# Learning a Target One Edit at a Time: An Antibody Fv Against a STAS Domain-Containing Protein

Target, the STAS domain-containing protein: MSLIFKGNVAHLVDQVTVEDAETLLEWLTQQPVGKVNLKKLEHLHAANLQVLMATCPKVTAWPANPDTRAWLDAALQQS

Starting antibody Fv, heavy chain (HC) and light chain (LC), each numbered sequentially from its first residue: VH: EVQLVESGGGLVQPGGSLRLSCAASGLTISDYTMRWVRQAPGKGLEWVSLINIHGGTHYADSVKGRFIISRHNSKNILYLQMNSLRAEDTAVYFCARGSRNLSLDVWGQGTAVTVSA VL: DIQLTQSPSFLSASVGDRVTITCRASQGVLSVLAWYQQKPGRAPKLLIYAASRLQSGVPSRFSGSGSGTVFTLTISSLQPEDFATYYCQQLLDFSATFGQGTKLEIK

Nothing described here was made or assayed; the structures and the effects on binding are all computed predictions.

## Step 1: LC Leu30 to His

Q: LC Leu30 sits in CDR-L1, one of the antibody's binding loops, and packs against Ala21, Glu22 and Leu25 on a target helix. What happens when it becomes histidine?

A: The edit is predicted to diminish binding by a large margin, so the starting design remains the running best. The model no longer places the two proteins together with any assurance, which leaves no new contacts to read. A likely reason is polarity: histidine is a poorer match than leucine for Ala21 and Leu25.

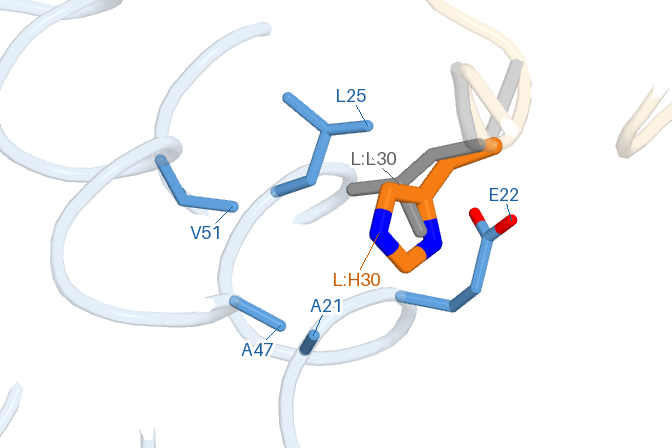
LC Leu30 to His, with the old side chain in gray, the new one in orange, and target residues including Ala21, Glu22 and Leu25 in blue; the variant is laid onto the earlier design's pose. Here and below, any dashes link polar atoms that lie close in one sampled model; the discussion ignores those that don't recur across predictions.

## Step 2: HC Asn52 to His

Q: HC Asn52, in CDR-H2, packs on the target's Cys56, a loop residue. How does histidine do in its place?

A: Predicted binding is reduced, and the edit is dropped. His52 makes only faint contact with Met53 and Cys56, and its neighbor HC Ile53 loses its own packing on Cys56. The backbone of LC Ser31 gains a hydrogen bond to Glu22, but that does not rescue the design. Histidine is bulkier than asparagine, so it may fit less snugly beside Cys56.

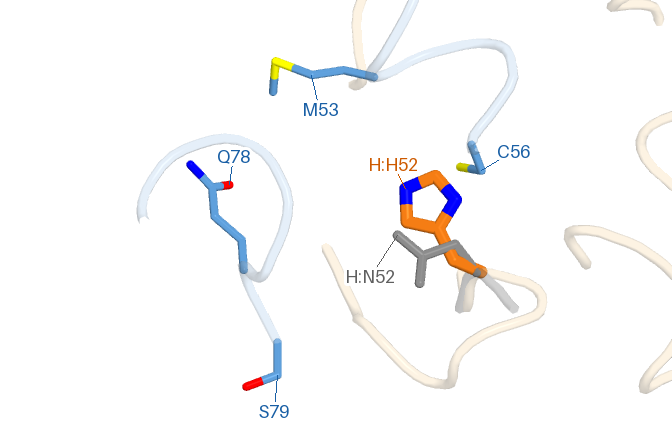
HC Asn52 to His, shown with target residues Met53, Cys56, Gln78 and Ser79.

## Step 3: LC Leu91 to Ala

Q: LC Leu91, in CDR-L3, only grazes Ala54 on a target helix. Does trimming it to alanine matter?

A: Predicted binding is essentially unchanged, and the running best stays put. Ala91 still grazes Ala54, while the side chain of HC His54 picks up a hydrogen bond to the backbone of Cys56. Leu91 probably had little contact to lose.

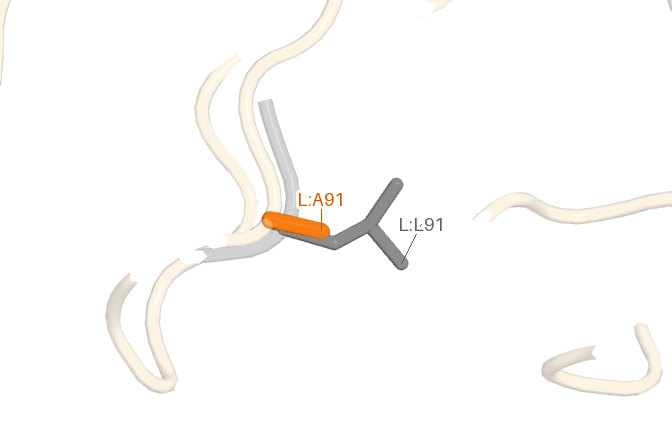
LC Leu91 to Ala, with no target residue close enough to be drawn.

## Step 4: LC Phe94 to Tyr

Q: LC Phe94, also in CDR-L3, packs on the target's Met53 and Ser79. What does tyrosine, the same ring with an added hydroxyl, do here?

A: This variant scores level with the running best in predicted binding, so it is not carried forward. Tyr94 packs on the same two residues, Met53 and Ser79. The shared aromatic ring probably accounts for the similar result.

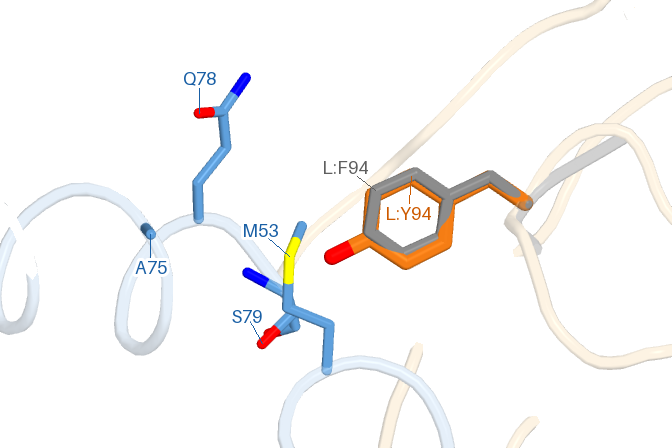
LC Phe94 to Tyr, shown with target residues Met53, Ala75, Gln78 and Ser79.

## Step 5: LC Val32 to Leu

Q: LC Val32, in CDR-L1, packs on the target's Leu25. Is a slightly larger hydrophobic side chain welcome?

A: The edit is predicted to weaken binding, and the running best stands. Leu32 reaches both Leu25 and Ala54, yet contacts shift elsewhere. HC Leu102 loses Ala54, HC Ile53 loses Cys56, and the side chain of HC Arg100 trades its hydrogen bond to the backbone of Pro32 for one to Leu28. HC Asn52 and HC His54 gain contacts with Gln78 and Gln77, respectively. The extra bulk may disturb the neighboring packing.

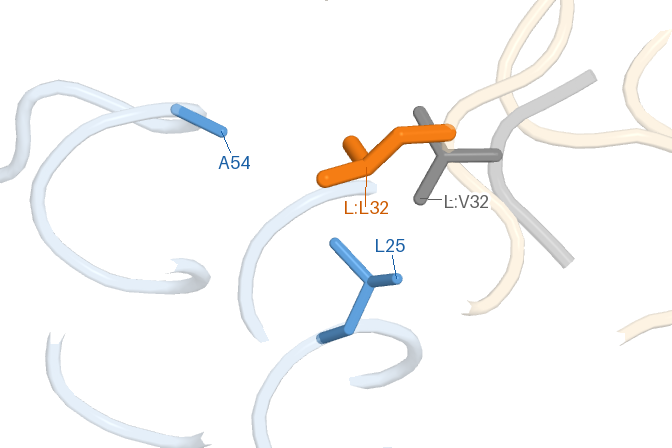
LC Val32 to Leu, shown with target residues Leu25 and Ala54.

## Step 6: HC Asn101 to Phe, HC Leu102 to Val, LC Leu91 to Met

Q: Three edits arrive together. In CDR-H3, HC Asn101 lightly touches Thr29, and HC Leu102 packs on Thr29, Ala54 and Thr55. In CDR-L3, LC Leu91 grazes Ala54. How does the trio fare?

A: It scores far below the running best in predicted binding and is set aside. The modelled complex is too uncertain to show what the new side chains touch. Valine is smaller than leucine and may fill the space at 102 less well, but the step cannot say which edit does the harm.

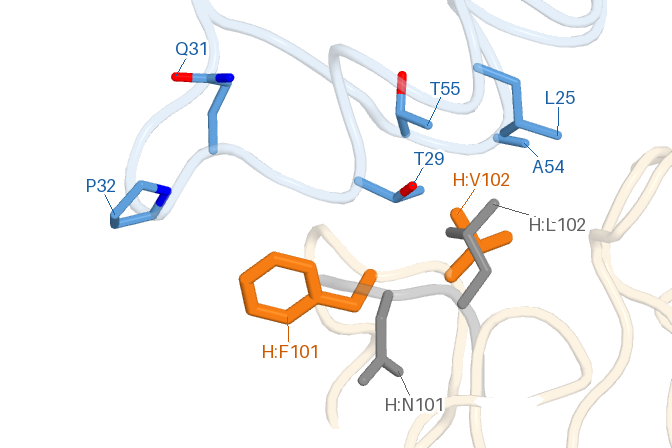
HC Leu102 to Val and HC Asn101 to Phe, shown with target residues including Thr29, Pro32, Ala54 and Thr55.

## Step 7: LC Leu30 to Tyr

Q: Back at LC Leu30, which packs on Ala21, Glu22 and Leu25, what if the replacement is tyrosine?

A: Predicted binding holds steady, so the running best keeps its leucine. Tyr30 packs on Glu22 and Leu25 but no longer on Ala21, and HC Arg100 loses its side-chain hydrogen bond to the backbone of Pro32. Tyrosine's large, mostly nonpolar ring plausibly makes up for the lost leucine.

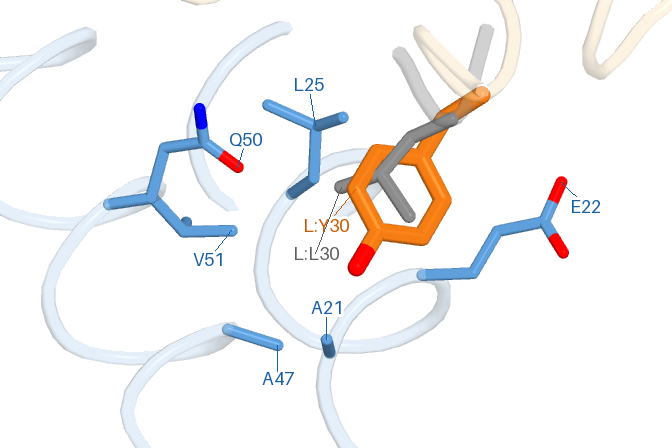
LC Leu30 to Tyr, shown with target residues including Ala21, Glu22, Leu25 and Val51.

## Step 8: LC Leu30 to Met

Q: And if the same LC Leu30, with the same three helix contacts, becomes methionine?

A: Again there is no real difference in predicted binding, and leucine stays. Met30 packs on Leu25 and Val51 in place of the original trio. Both side chains are hydrophobic and similar in size, which probably explains the tie.

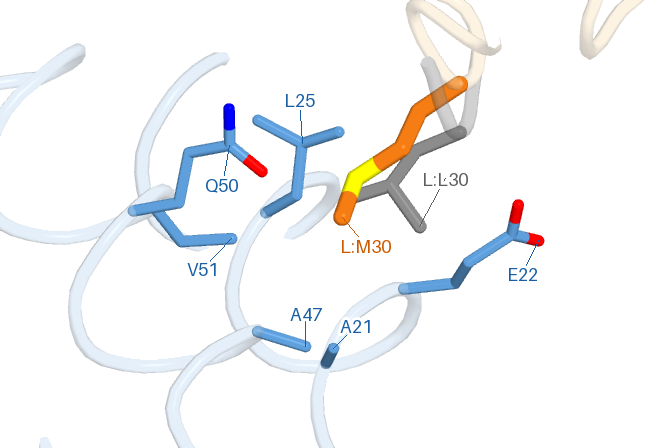
LC Leu30 to Met, shown with target residues including Ala21, Glu22, Leu25 and Val51.

## Step 9: HC Asn52 to Gly, HC Gly56 to Ala, HC Asn101 to Leu

Q: In CDR-H2, HC Asn52 packs on Cys56 and HC Gly56 brushes Gln78 and Ser79 near the target's C-terminal end. In CDR-H3, HC Asn101 lightly touches Thr29. What do these three edits do together?

A: They are predicted to weaken binding severely, and none is kept. The model gives no dependable placement, so the new contacts are unknown. Glycine has no side chain to pack on Cys56, which may contribute, though the edits are not separated.

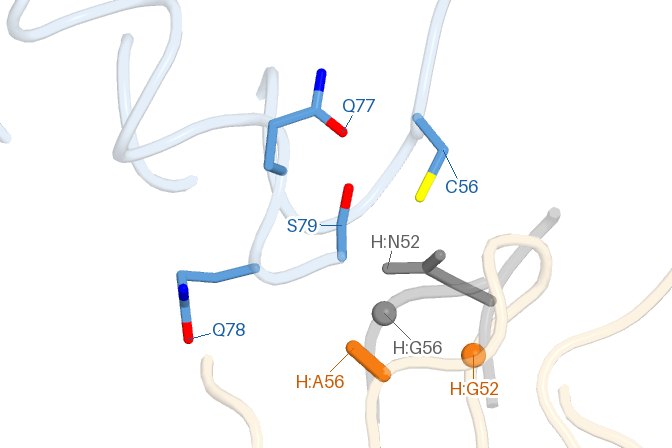
HC Gly56 to Ala and HC Asn52 to Gly, shown with target residues Cys56, Gln77, Gln78 and Ser79.

## Step 10: HC Gly56 to Ile, HC Arg100 to Leu, LC Ser31 to Gly

Q: HC Gly56 brushes Gln78 and Ser79. HC Arg100, in CDR-H3, packs on Pro32, and its side chain hydrogen-bonds to that residue's backbone. LC Ser31, in CDR-L1, lightly touches Glu22 and Leu25. What follows from changing all three?

A: Predicted binding is sharply reduced, and the running best is untouched. No reliable interface emerges from the model. Leucine's side chain cannot hydrogen-bond as arginine's does, but Step 7 loses that same bond at no predicted cost, so its loss alone is a doubtful explanation.

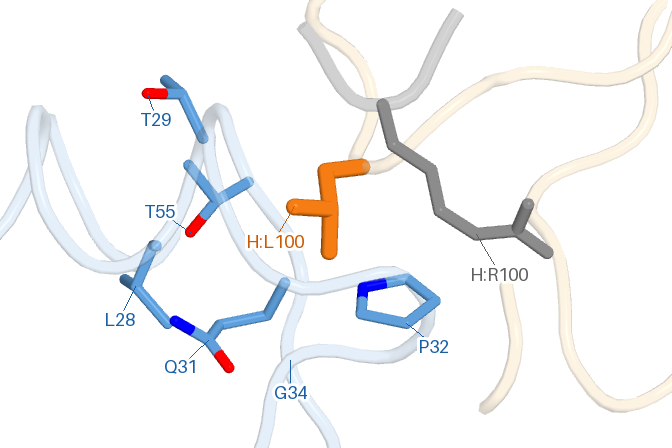
HC Arg100 to Leu, shown with target residues including Leu28, Thr29, Pro32 and Thr55.

## Step 11: HC Gly56 to Leu, LC Leu91 to Phe, LC Leu92 to Arg

Q: HC Gly56 brushes Gln78 and Ser79, LC Leu91 grazes Ala54, and LC Leu92, in CDR-L3, packs on Gln50 of a target helix. How does this combination compare?

A: It falls far short of the running best in predicted binding and goes no further. Once more the model cannot settle the complex. Arginine puts a charge where a hydrophobic side chain had packed, a possible cause, but the other two edits add bulk and could matter as much.

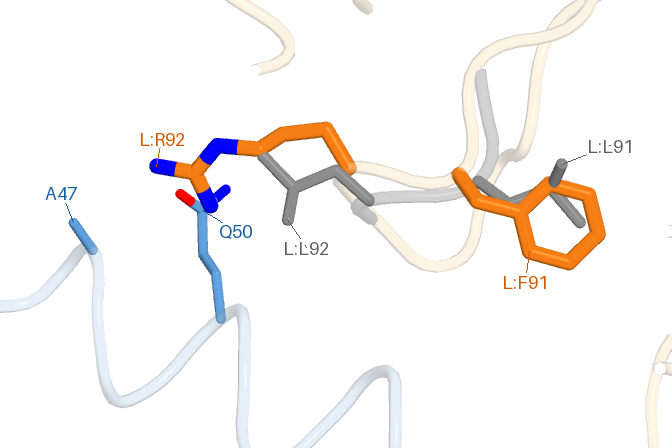
LC Leu92 to Arg and LC Leu91 to Phe, shown with target residues Ala47 and Gln50; the variant is laid onto the earlier design's pose.

## Step 12: LC Ser31 to Thr, LC Asp93 to Gly, LC Phe94 to Tyr

Q: LC Ser31 lightly touches Glu22 and Leu25, LC Asp93 in CDR-L3 just reaches Gln50, and LC Phe94 packs on Met53 and Ser79. What do these three edits do as a set?

A: Together they are predicted to boost binding, and all three carry forward in a new running best. Thr31 still touches Leu25 lightly. Gly93 forms a backbone-to-backbone hydrogen bond with Gln50. Tyr94 packs on Met53, and its side chain hydrogen-bonds to the backbone of Ala75. LC Leu92 also gains packing on Val51, and the side chain of HC His54 bonds to the backbone of Cys56. Tyr94 alone changes nothing in Step 4, so the gain probably needs one or both of its partners; the added hydrogen bonds may help.

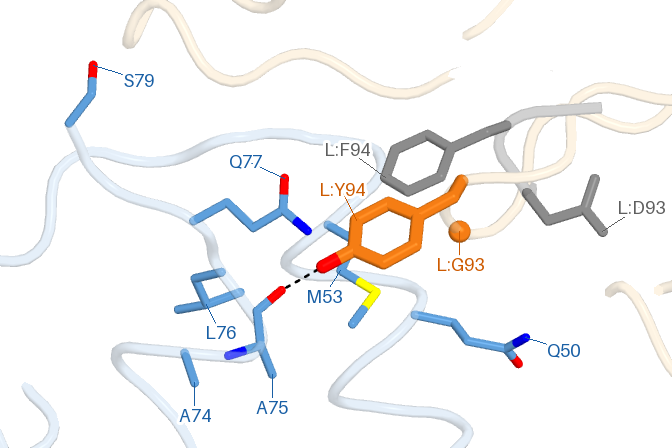
LC Phe94 to Tyr and LC Asp93 to Gly, shown with target residues including Gln50, Met53, Ala75 and Leu76.

## Step 13: HC His58 to Ser

Q: HC His58, in CDR-H2, hydrogen-bonds through its side chain to the backbone of Gln78 in the starting design, but in the running best it packs on Gln77. What does the smaller serine do?

A: Predicted binding is improved, and Ser58 joins the running best. Oddly, it has no lasting contact with the target, so the contacts do not explain the gain. Relief from a bulky side chain is one possibility.

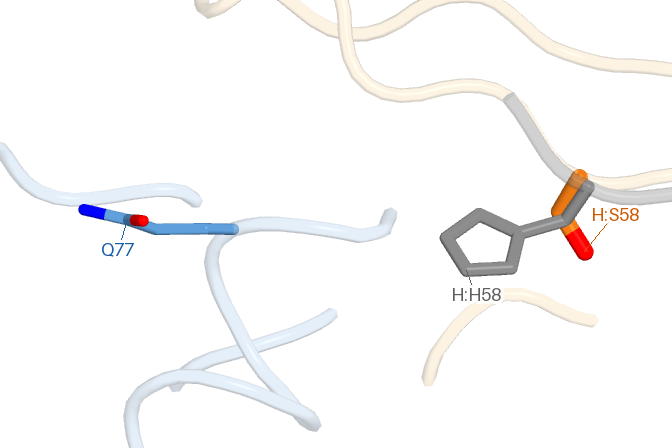
HC His58 to Ser, shown with target residue Gln77.

## Step 14: LC Ala96 to Gly

Q: LC Ala96 lies in CDR-L3 but has no steady contact with the target. Can removing its small side chain make any difference?

A: The variant scores above the running best in predicted binding and replaces it. Gly96 does not touch the target steadily either, so the contacts offer no reason. Glycine's greater flexibility might let the loop settle differently, but that is only a guess.

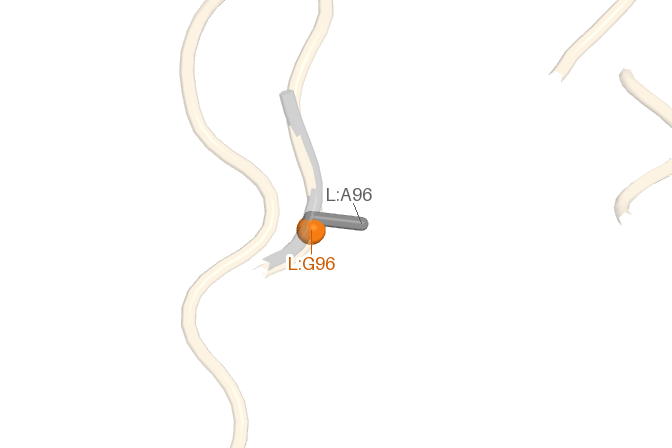
LC Ala96 to Gly, with no target residue close enough to be drawn.

## Step 15: HC Leu102 to Tyr, LC Leu30 to Val, LC Val32 to Asn

Q: HC Leu102 packs on Thr29, Ala54 and Thr55, LC Leu30 on Ala21, Glu22 and Leu25, and LC Val32 on Leu25. What if all three change at once?

A: The set is predicted to diminish binding greatly, and the running best keeps its original residues. The model loses any convincing placement. Asparagine is polar where valine met Leu25, a plausible weakness, but the damage cannot be assigned to a single edit.

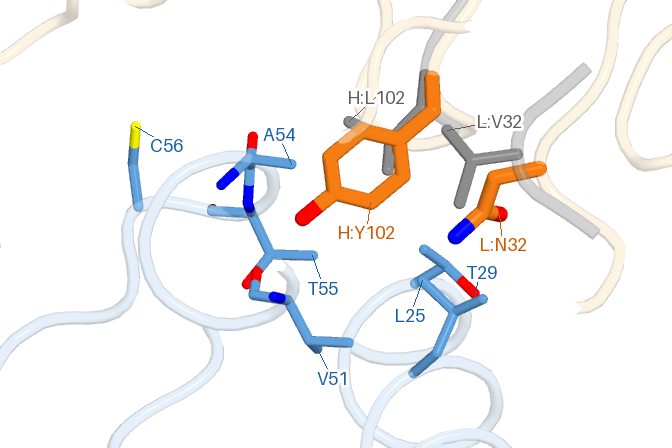
HC Leu102 to Tyr and LC Val32 to Asn, shown with target residues including Leu25, Thr29, Ala54 and Thr55; the variant is laid onto the earlier design's pose.

## The overall best

The design from Step 14 finishes as the best, with predicted binding far above the start. It carries LC Ser31 to Thr, Asp93 to Gly, Phe94 to Tyr and Ala96 to Gly, plus HC His58 to Ser. Its modelled interface earns moderate confidence, not certainty.

Final design, HC and LC: VH: EVQLVESGGGLVQPGGSLRLSCAASGLTISDYTMRWVRQAPGKGLEWVSLINIHGGTSYADSVKGRFIISRHNSKNILYLQMNSLRAEDTAVYFCARGSRNLSLDVWGQGTAVTVSA VL: DIQLTQSPSFLSASVGDRVTITCRASQGVLTVLAWYQQKPGRAPKLLIYAASRLQSGVPSRFSGSGSGTVFTLTISSLQPEDFATYYCQQLLGYSGTFGQGTKLEIK

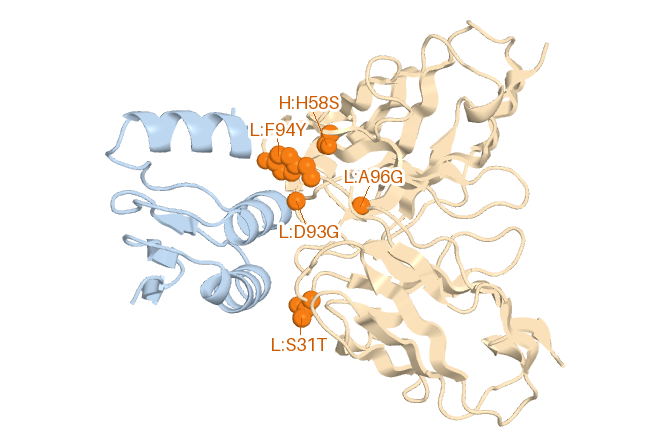
The whole final complex, with the target in pale blue, the binder in pale orange, and the side chains that differ from the start as orange spheres.

## What this target wants from a binder

The predictions favor a hydrophobic light-chain patch against the target's helices. At LC 30, facing Ala21, Glu22 and Leu25, leucine, methionine and tyrosine all serve, while histidine does badly. LC 32 favors valine over the larger leucine. LC Leu92 packs on Gln50 and Val51; arginine there appears only in a failing group, so avoiding charge is a reasonable but unproven precaution.

At LC 94 an aromatic ring suits Met53. Tyrosine matches phenylalanine alone and belongs to the improved set with Thr31 and Gly93, whose separate shares are unknown. In the final model, Gly93 keeps its backbone bond to Gln50, and the side chain of Tyr94 bonds to the backbone of Leu76.

On the heavy chain, Leu102 fills the space by Thr29, Ala54 and Thr55, and both replacements sit in failing groups. Asn52 and Ile53 pack on Cys56, where histidine at 52 is unfavorable. His54 contacts Cys56 and Gln78 but is never varied, so its importance is untested. Gly56 is best left small until bulkier residues are tried alone.

Finally, more contact is not always better. Serine at HC 58 and glycine at LC 96 are both predicted to help without steadily touching the target, so positions at the rim deserve testing too.